Scientist: A tryptophan lies among the hydrophobic and charged side chains of this site. The target is a glycosyltransferase sugar-binding region containing DXD motif protein from an unclassified Methanobacterium, possibly just one domain of it, and the binder is a nanobody.

The target sequence is: MKIPRILHGIWFGGELPEQFREYRGTWKKHHPDWKFILWEDDNLFELENQKLFDKARTPAEQSDIARYEILKRFGGVYADMDFECYQNIEPLLGYHSFFIVMDKPVWKGNIQKYNIPYLNNALMGCIPDHPLINRLINRLPSFVKENKDEHVCFRTGPGFVSQTLHDERDVLLLDNYKLRKEGYTRHHYANSWKETEPQPRPWPKR

The starting nanobody is: QVQLQESGGGLVQPGGSLRLSCAASGTKYPLPNLGWYRQAPGKERELVASISVKGTTKYAESVEGRFTISRDNVKNTLYLQMNSLKPEDTAMYYCRDEILESWGQGTQVTVSS

Predicted complex (target, then binder):
Amino acid sequence: MKIPRILHGIWFGGELPEQFREYRGTWKKHHPDWKFILWEDDNLFELENQKLFDKARTPAEQSDIARYEILKRFGGVYADMDFECYQNIEPLLGYHSFFIVMDKPVWKGNIQKYNIPYLNNALMGCIPDHPLINRLINRLPSFVKENKDEHVCFRTGPGFVSQTLHDERDVLLLDNYKLRKEGYTRHHYANSWKETEPQPRPWPKR
Amino acid sequence: QVQLQESGGGLVQPGGSLRLSCAASGTKYPLPNLGWYRQAPGKERELVASISVKGTTKYAESVEGRFTISRDNVKNTLYLQMNSLKPEDTAMYYCRDEILESWGQGTQVTVSS
Repeated sequence: MKIPRILHGIWFGGELPEQFREYRGTWKKHHPDWKFILWEDDNLFELENQKLFDKARTPAEQSDIARYEILKRFGGVYADMDFECYQNIEPLLGYHSFFIVMDKPVWKGNIQKYNIPYLNNALMGCIPDHPLINRLINRLPSFVKENKDEHVCFRTGPGFVSQTLHDERDVLLLDNYKLRKEGYTRHHYANSWKETEPQPRPWPKR
Repeated sequence: QVQLQESGGGLVQPGGSLRLSCAASGTKYPLPNLGWYRQAPGKERELVASISVKGTTKYAESVEGRFTISRDNVKNTLYLQMNSLKPEDTAMYYCRDEILESWGQGTQVTVSS
């Protein structure tokens, strides 16, 4: 079974900025046979973690909660709206059933504190109903409860995913630096939730 | 694979009523967004009505006030109640999954005296 040819994006709270529409256009250019779905307030289905979604403090947290369930239901690839694409990524995925990009820590503090690889949920994908996506969905409520005071990147985003999946061997890890250097994708870090958060830090500590 | 099957079409006199159904199978989840489309002979397929997973509806101007779209998420079924039917409503009616853009096979509605 292959990861379906579907690219998912999420944008809550209004009209999609033109810059993000341009970035998504680059994905369409390089994946002409794929389906492209933008999830918004009006088309997002009722979640297994709907209670958590409704209590979320920011659109960033809501997007993290929703993307795991979108992937469970449909499979495919999720990419943040600020990813730009320069080449078709399908050959990189092959016949793997689950992939996620890996960032290297920018400083030793992250390595020492967590002693795990840094998995970035900004670009990830799987087949429908994959066991690992179910693990993320099932663990998320307790993880959020245990980490109420942490930054969103830790509570629901890369920190959560990294701690939940770090030793899994069934995951294709794509090096985000190599993806950029080899001209596949570029993550612009443009912060789609700007008005509800200060300058976000995707890592809890330096 | 999700499959869509329409039913409830037929021949009816002007001013009459019909209720179309669209049953979804091949999924355990309610489909997010659904729509009814129609295609009359010699015309392009056009949107008749749509309903989001949140219950937000839209109608073509030509049917507003006469047609009502609804859904049953337990049965995973989409409905179109068509009242005050006119000869201009004669068409093949199709159900569509608006997210994955898949279609049913259609059901014929014919309004004739």

Colleague: That is target Trp39, numbering sequentially along each chain rather than by an antibody scheme. Each variant is compared with the reference, the best design so far. All structures and binding effects here are computed, and would need confirming by experiment.

Scientist: Is the nanobody's Leu100Arg variant worth synthesizing for tighter binding?

Colleague: No, it is predicted to bind far worse. Leu100 in CDR3 rests against target Phe74, whereas the arginine variant has no reliable placement on the target. A long, charged side chain probably suits that aromatic surface poorly.

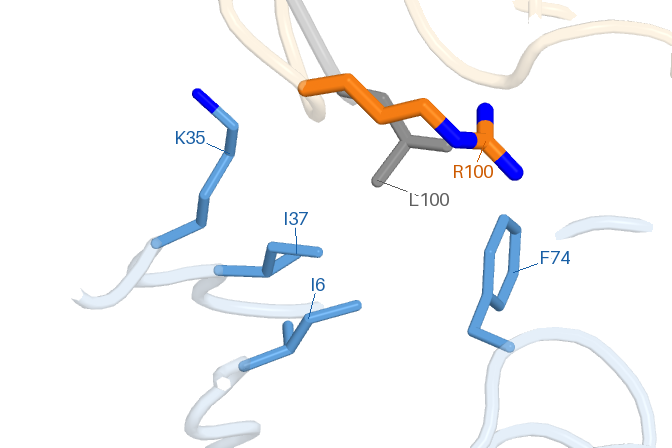
Leu100Arg is shown with the old side chain in gray, the new in orange, and target Ile6, Lys35, Ile37 and Phe74 in blue. Only one of the repeated predictions is pictured each time, with dashes for its possible hydrogen bonds; the text follows the consensus of the predictions, so the two can differ.

Scientist: Is Ile99Pro bad news for binding?

Colleague: Yes, predicted binding worsens. Ile99 in CDR3 lies against target Ile37, Trp39 and Phe74, and proline keeps only Ile37. Binder Asn33 also trades its packing against target Asn43 for a hydrogen bond, which apparently cannot make up for losing the aromatic contacts.

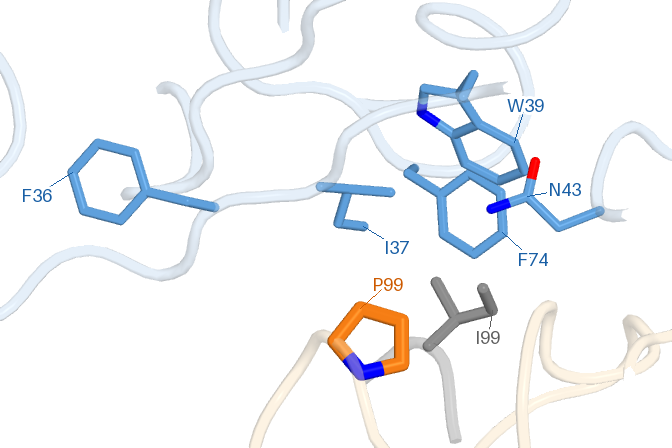
Ile99Pro is shown with target Phe36, Ile37, Trp39, Asn43 and Phe74.

Scientist: Does Tyr29Phe improve complementarity at the interface?

Colleague: No, modelled binding is far worse. Tyr29 in CDR1 leans on target Arg73, and with phenylalanine the binding arrangement becomes uncertain. Only the hydroxyl is removed, so it may matter for pairing with the arginine or for holding the loop's shape.

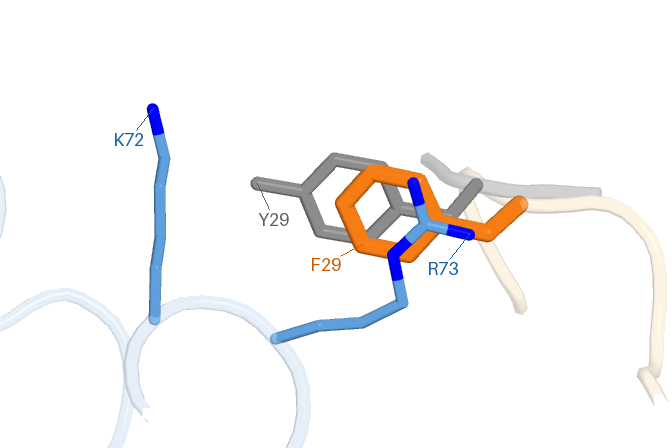
Tyr29Phe appears beside target Lys72 and Arg73.

Scientist: Does Asn33Ile reduce binding?

Colleague: Yes, it is expected to. Asn33 in CDR1 sits against target Asn43, while isoleucine's contacts cannot be assigned with confidence. A branched hydrocarbon may be a poor substitute for an amide beside this polar target loop.

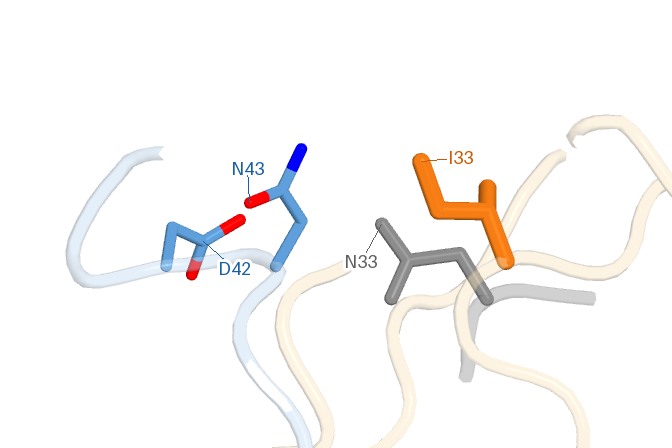
Asn33Ile is shown with target Asp42 and Asn43.

Scientist: True or false: relative to the reference, Tyr29Glu favors binding.

Colleague: False; the prediction strongly disfavors it. Glutamate might seem a natural partner for target Arg73, but no dependable complex emerges to support a salt bridge. Opposite charge apparently cannot replace the broad contact that tyrosine offers.

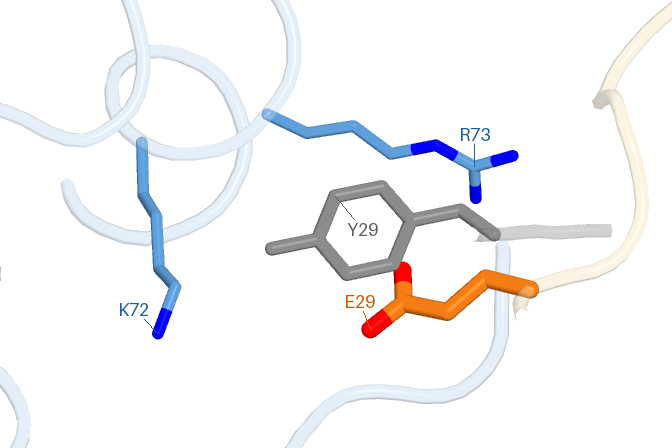
Tyr29Glu is drawn with target Lys72 and Arg73.

Scientist: Is Asn33Asp worth making if I want tighter binding?

Colleague: No, computed binding is much weaker. Asparagine meets target Asn43, but the aspartate variant finds no clear position. The shapes are nearly identical, so the likely trouble is the negative charge, placed near target Asp42.

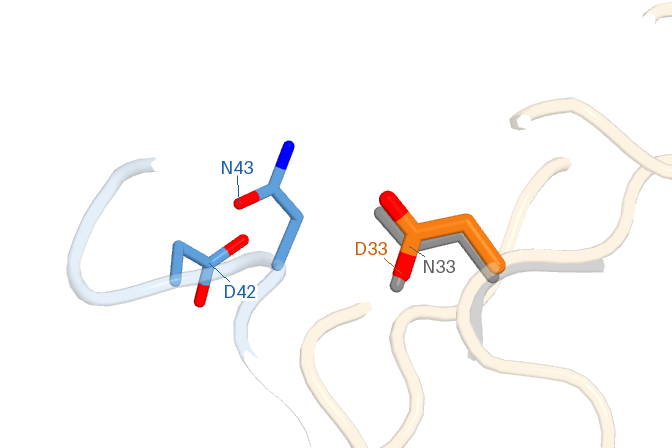
Asn33Asp appears with target Asp42 and Asn43.

Scientist: Does Ser52Gly spell trouble for binding?

Colleague: Yes, predicted binding falls. Ser52 in CDR2 hydrogen-bonds to target Asp42. Glycine has no hydroxyl to offer and may also loosen the loop, though this variant's docking is too uncertain to describe.

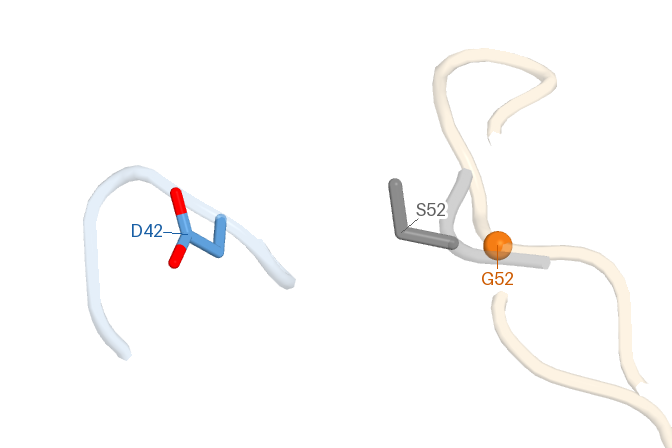
Ser52Gly is shown beside target Asp42.

Scientist: Does Tyr29Met give a better fit to the target?

Colleague: No, expected binding drops sharply, and no trustworthy arrangement replaces tyrosine's contact with target Arg73. With phenylalanine, glutamate and methionine all faring badly, the position seems to need the ring and hydroxyl together.

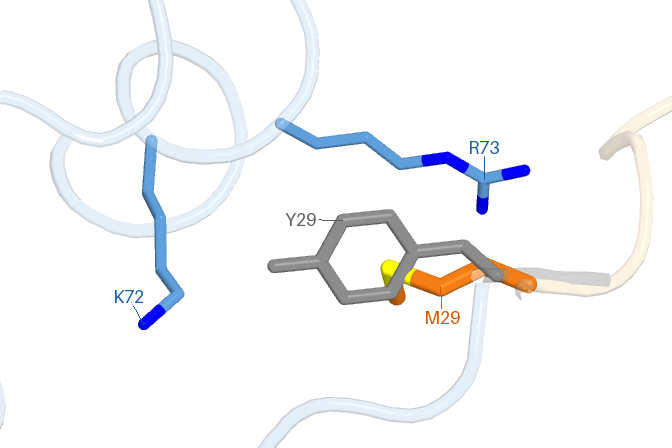
Tyr29Met is shown with target Lys72 and Arg73.

Scientist: Does Ile99Asn weaken binding?

Colleague: Yes, greatly, in the prediction. Isoleucine covers target Ile37, Trp39 and Phe74, while the asparagine variant cannot be placed reliably. Burying an amide there would probably cost its hydrogen bonds to water and return little.

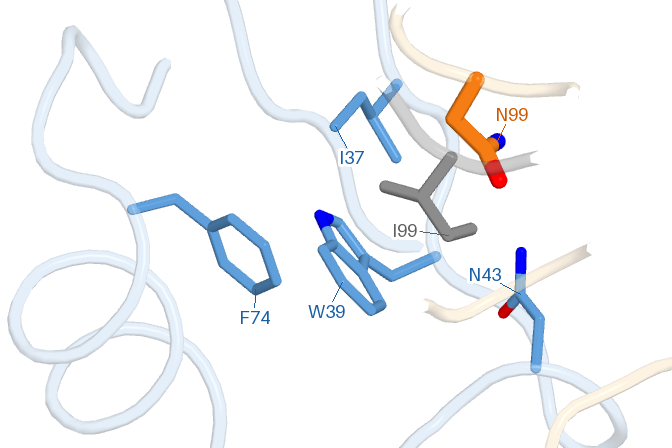
Ile99Asn appears with target Ile37, Trp39, Asn43 and Phe74.

Scientist: True or false: Lys28Ile favors binding over the reference.

Colleague: False; modelled binding is worse. Lys28 in CDR1 only grazes target Asp129, and isoleucine leaves the binding geometry in doubt. A weak charge attraction may be lost, but so faint a contact explains little.

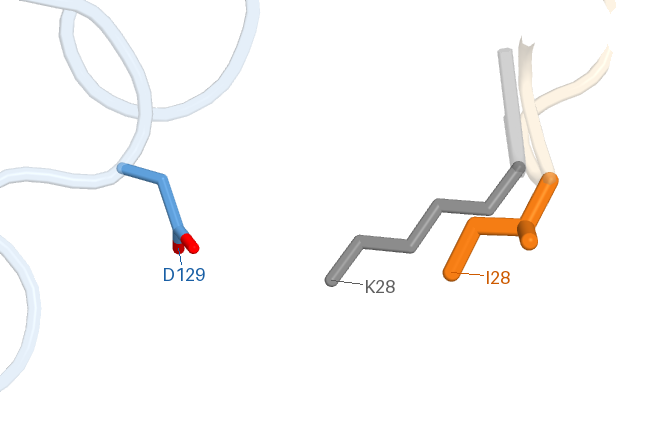
Lys28Ile is drawn with target Asp129.

Scientist: Would Glu101Trp be worth synthesizing?

Colleague: No, it is predicted to bind far worse. Glu101 in CDR3 brushes target Lys35, and the tryptophan variant has no well-defined position. The substitution removes a potentially helpful negative charge and adds bulk that may not fit.

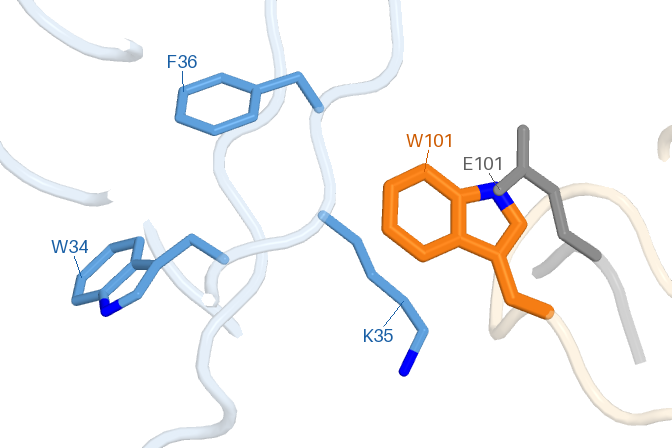
Glu101Trp is shown with target Trp34, Lys35 and Phe36.

Scientist: Is Pro32Leu bad news for the interaction?

Colleague: No, it is good news: predicted binding improves, and this variant becomes the reference. Pro32 in CDR1 contacts target Trp39 and Phe74; leucine keeps both and also reaches Phe45 and Arg73. The backbone of binder Pro30 gains a hydrogen bond to target Arg73, while binder Val53 loses contact with target Phe45. Leucine probably fills this largely aromatic patch more fully, and removing proline's constraint may let the loop adjust.

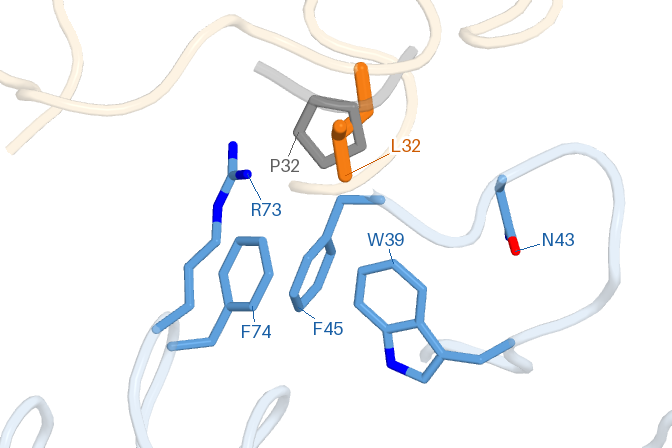
Pro32Leu appears with target Trp39, Asn43, Phe45, Arg73 and Phe74.

Scientist: With Leu32 in place, does Leu31Val improve complementarity?

Colleague: No, computed binding worsens. Leucine and valine at this CDR1 position both merely skim target Arg73, so the contacts do not explain it. The shorter, beta-branched valine might support the loop differently.

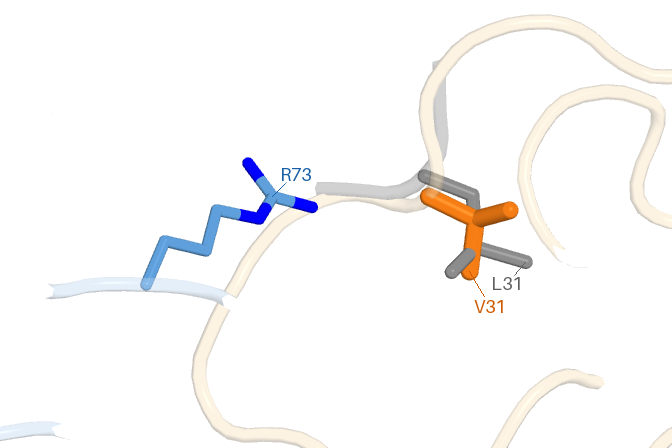
Leu31Val is shown beside target Arg73.

Scientist: Does Ser52Asn reduce binding?

Colleague: No, it increases predicted binding, and it joins Pro32Leu in the reference. In the Leu32 design, Ser52 makes only glancing contact with target Asp42, and asparagine does the same, while binder Lys54 stops packing against Asp42. An amide keeps the position polar, but these contacts do not account for the gain.

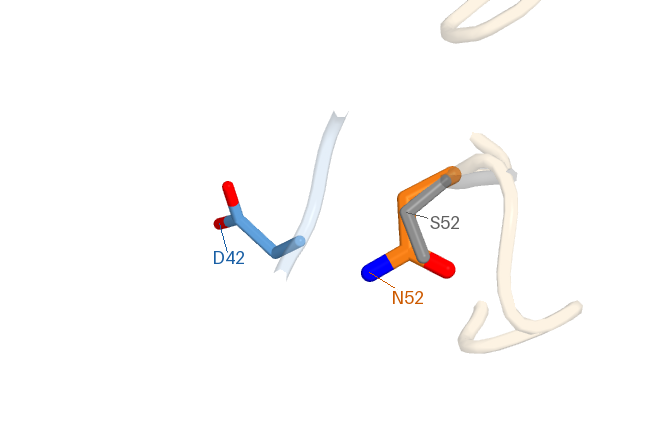
Ser52Asn is drawn with target Asp42.

Scientist: True or false: against this new reference, Ile99Tyr favors binding.

Colleague: False; it is expected to bind far worse. Ile99 now nestles against target Ile37, Trp39, Asn43 and Phe74, whereas tyrosine yields no convincing complex. Its ring may be too large, and the proline and asparagine results also suggest that both shape and hydrophobicity matter here.

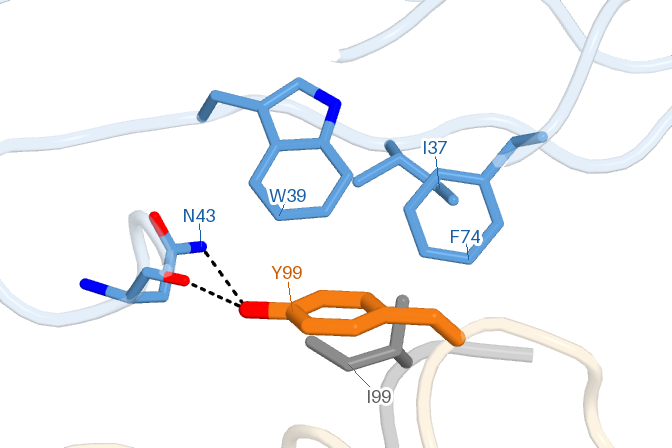
Ile99Tyr is shown with target Ile37, Trp39, Asn43 and Phe74.

Scientist: Is Lys28Ile worth making in the design carrying Leu32 and Asn52?

Colleague: No, predicted binding is again worse. Neither lysine nor isoleucine keeps a consistent contact with the target here. An effect on the loop itself, perhaps from exposing a hydrophobic side chain to water, would fit the results in both backgrounds.

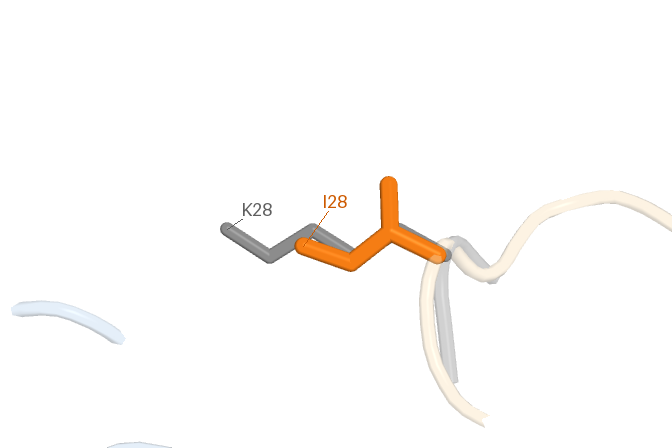
Lys28Ile is shown with no target residue close enough to be drawn.

Scientist: Is Pro30Asp bad news for binding?

Colleague: Yes, modelled binding is far weaker. Pro30 in CDR1 hydrogen-bonds through its backbone to target Arg73, and the aspartate variant's placement is unresolved. Aspartate has the same backbone carbonyl, so proline's rigidity may be what presents it properly.

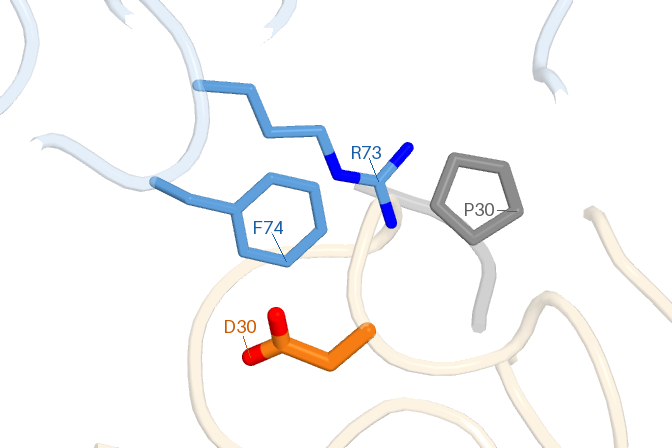
Pro30Asp is laid onto the earlier design's pose, with target Arg73 and Phe74.

Scientist: Which design comes out best overall?

Colleague: The one carrying Pro32Leu and Ser52Asn. It is predicted to bind far better than the start, although confidence in its modelled interface is only moderate.

Its sequence is: QVQLQESGGGLVQPGGSLRLSCAASGTKYPLLNLGWYRQAPGKERELVASINVKGTTKYAESVEGRFTISRDNVKNTLYLQMNSLKPEDTAMYYCRDEILESWGQGTQVTVSS

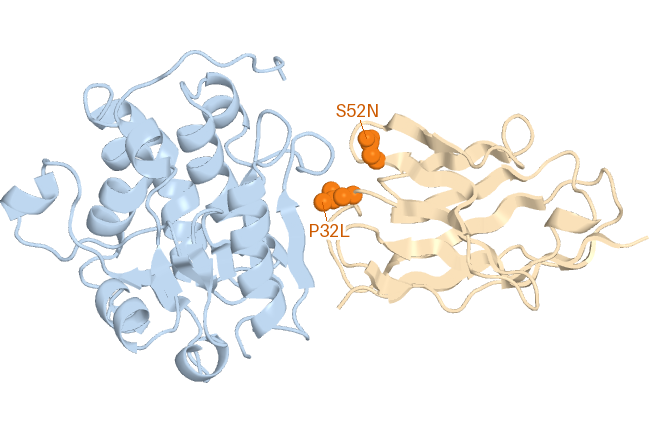
The whole final complex shows the target in pale blue and the binder in pale orange, with the Pro32Leu and Ser52Asn side chains as orange spheres.

Scientist: What does this target want from a binder?

Colleague: The predictions favor branched aliphatic side chains over its hydrophobic patch. In the final design, binder Leu32 meets target Trp39, Phe45 and Arg73, and binder Ile99 covers target Ile37, Trp39, Asn43 and Phe74. Binder Leu100 rests on target Phe74 and hydrogen-bonds through its backbone to target Lys35.

Around that patch, they favor binder Tyr29 against target Arg73, with the backbone of binder Pro30 hydrogen-bonding to the same arginine. Near target Asp42, neutral polar side chains do best at binder positions 33 and 52, asparagine in both cases. Asn33 hydrogen-bonds to the Asp42 backbone and, along with binder Val53, contacts target Asn43.

They argue against proline, asparagine or tyrosine at binder position 99, arginine at 100, aspartate at 30 or 33, isoleucine at 33, glycine at 52, and even a conservative replacement of Tyr29. They also favor keeping binder Lys28, Leu31 and Glu101, where the substitutions tried lower predicted binding despite little direct contact with the target.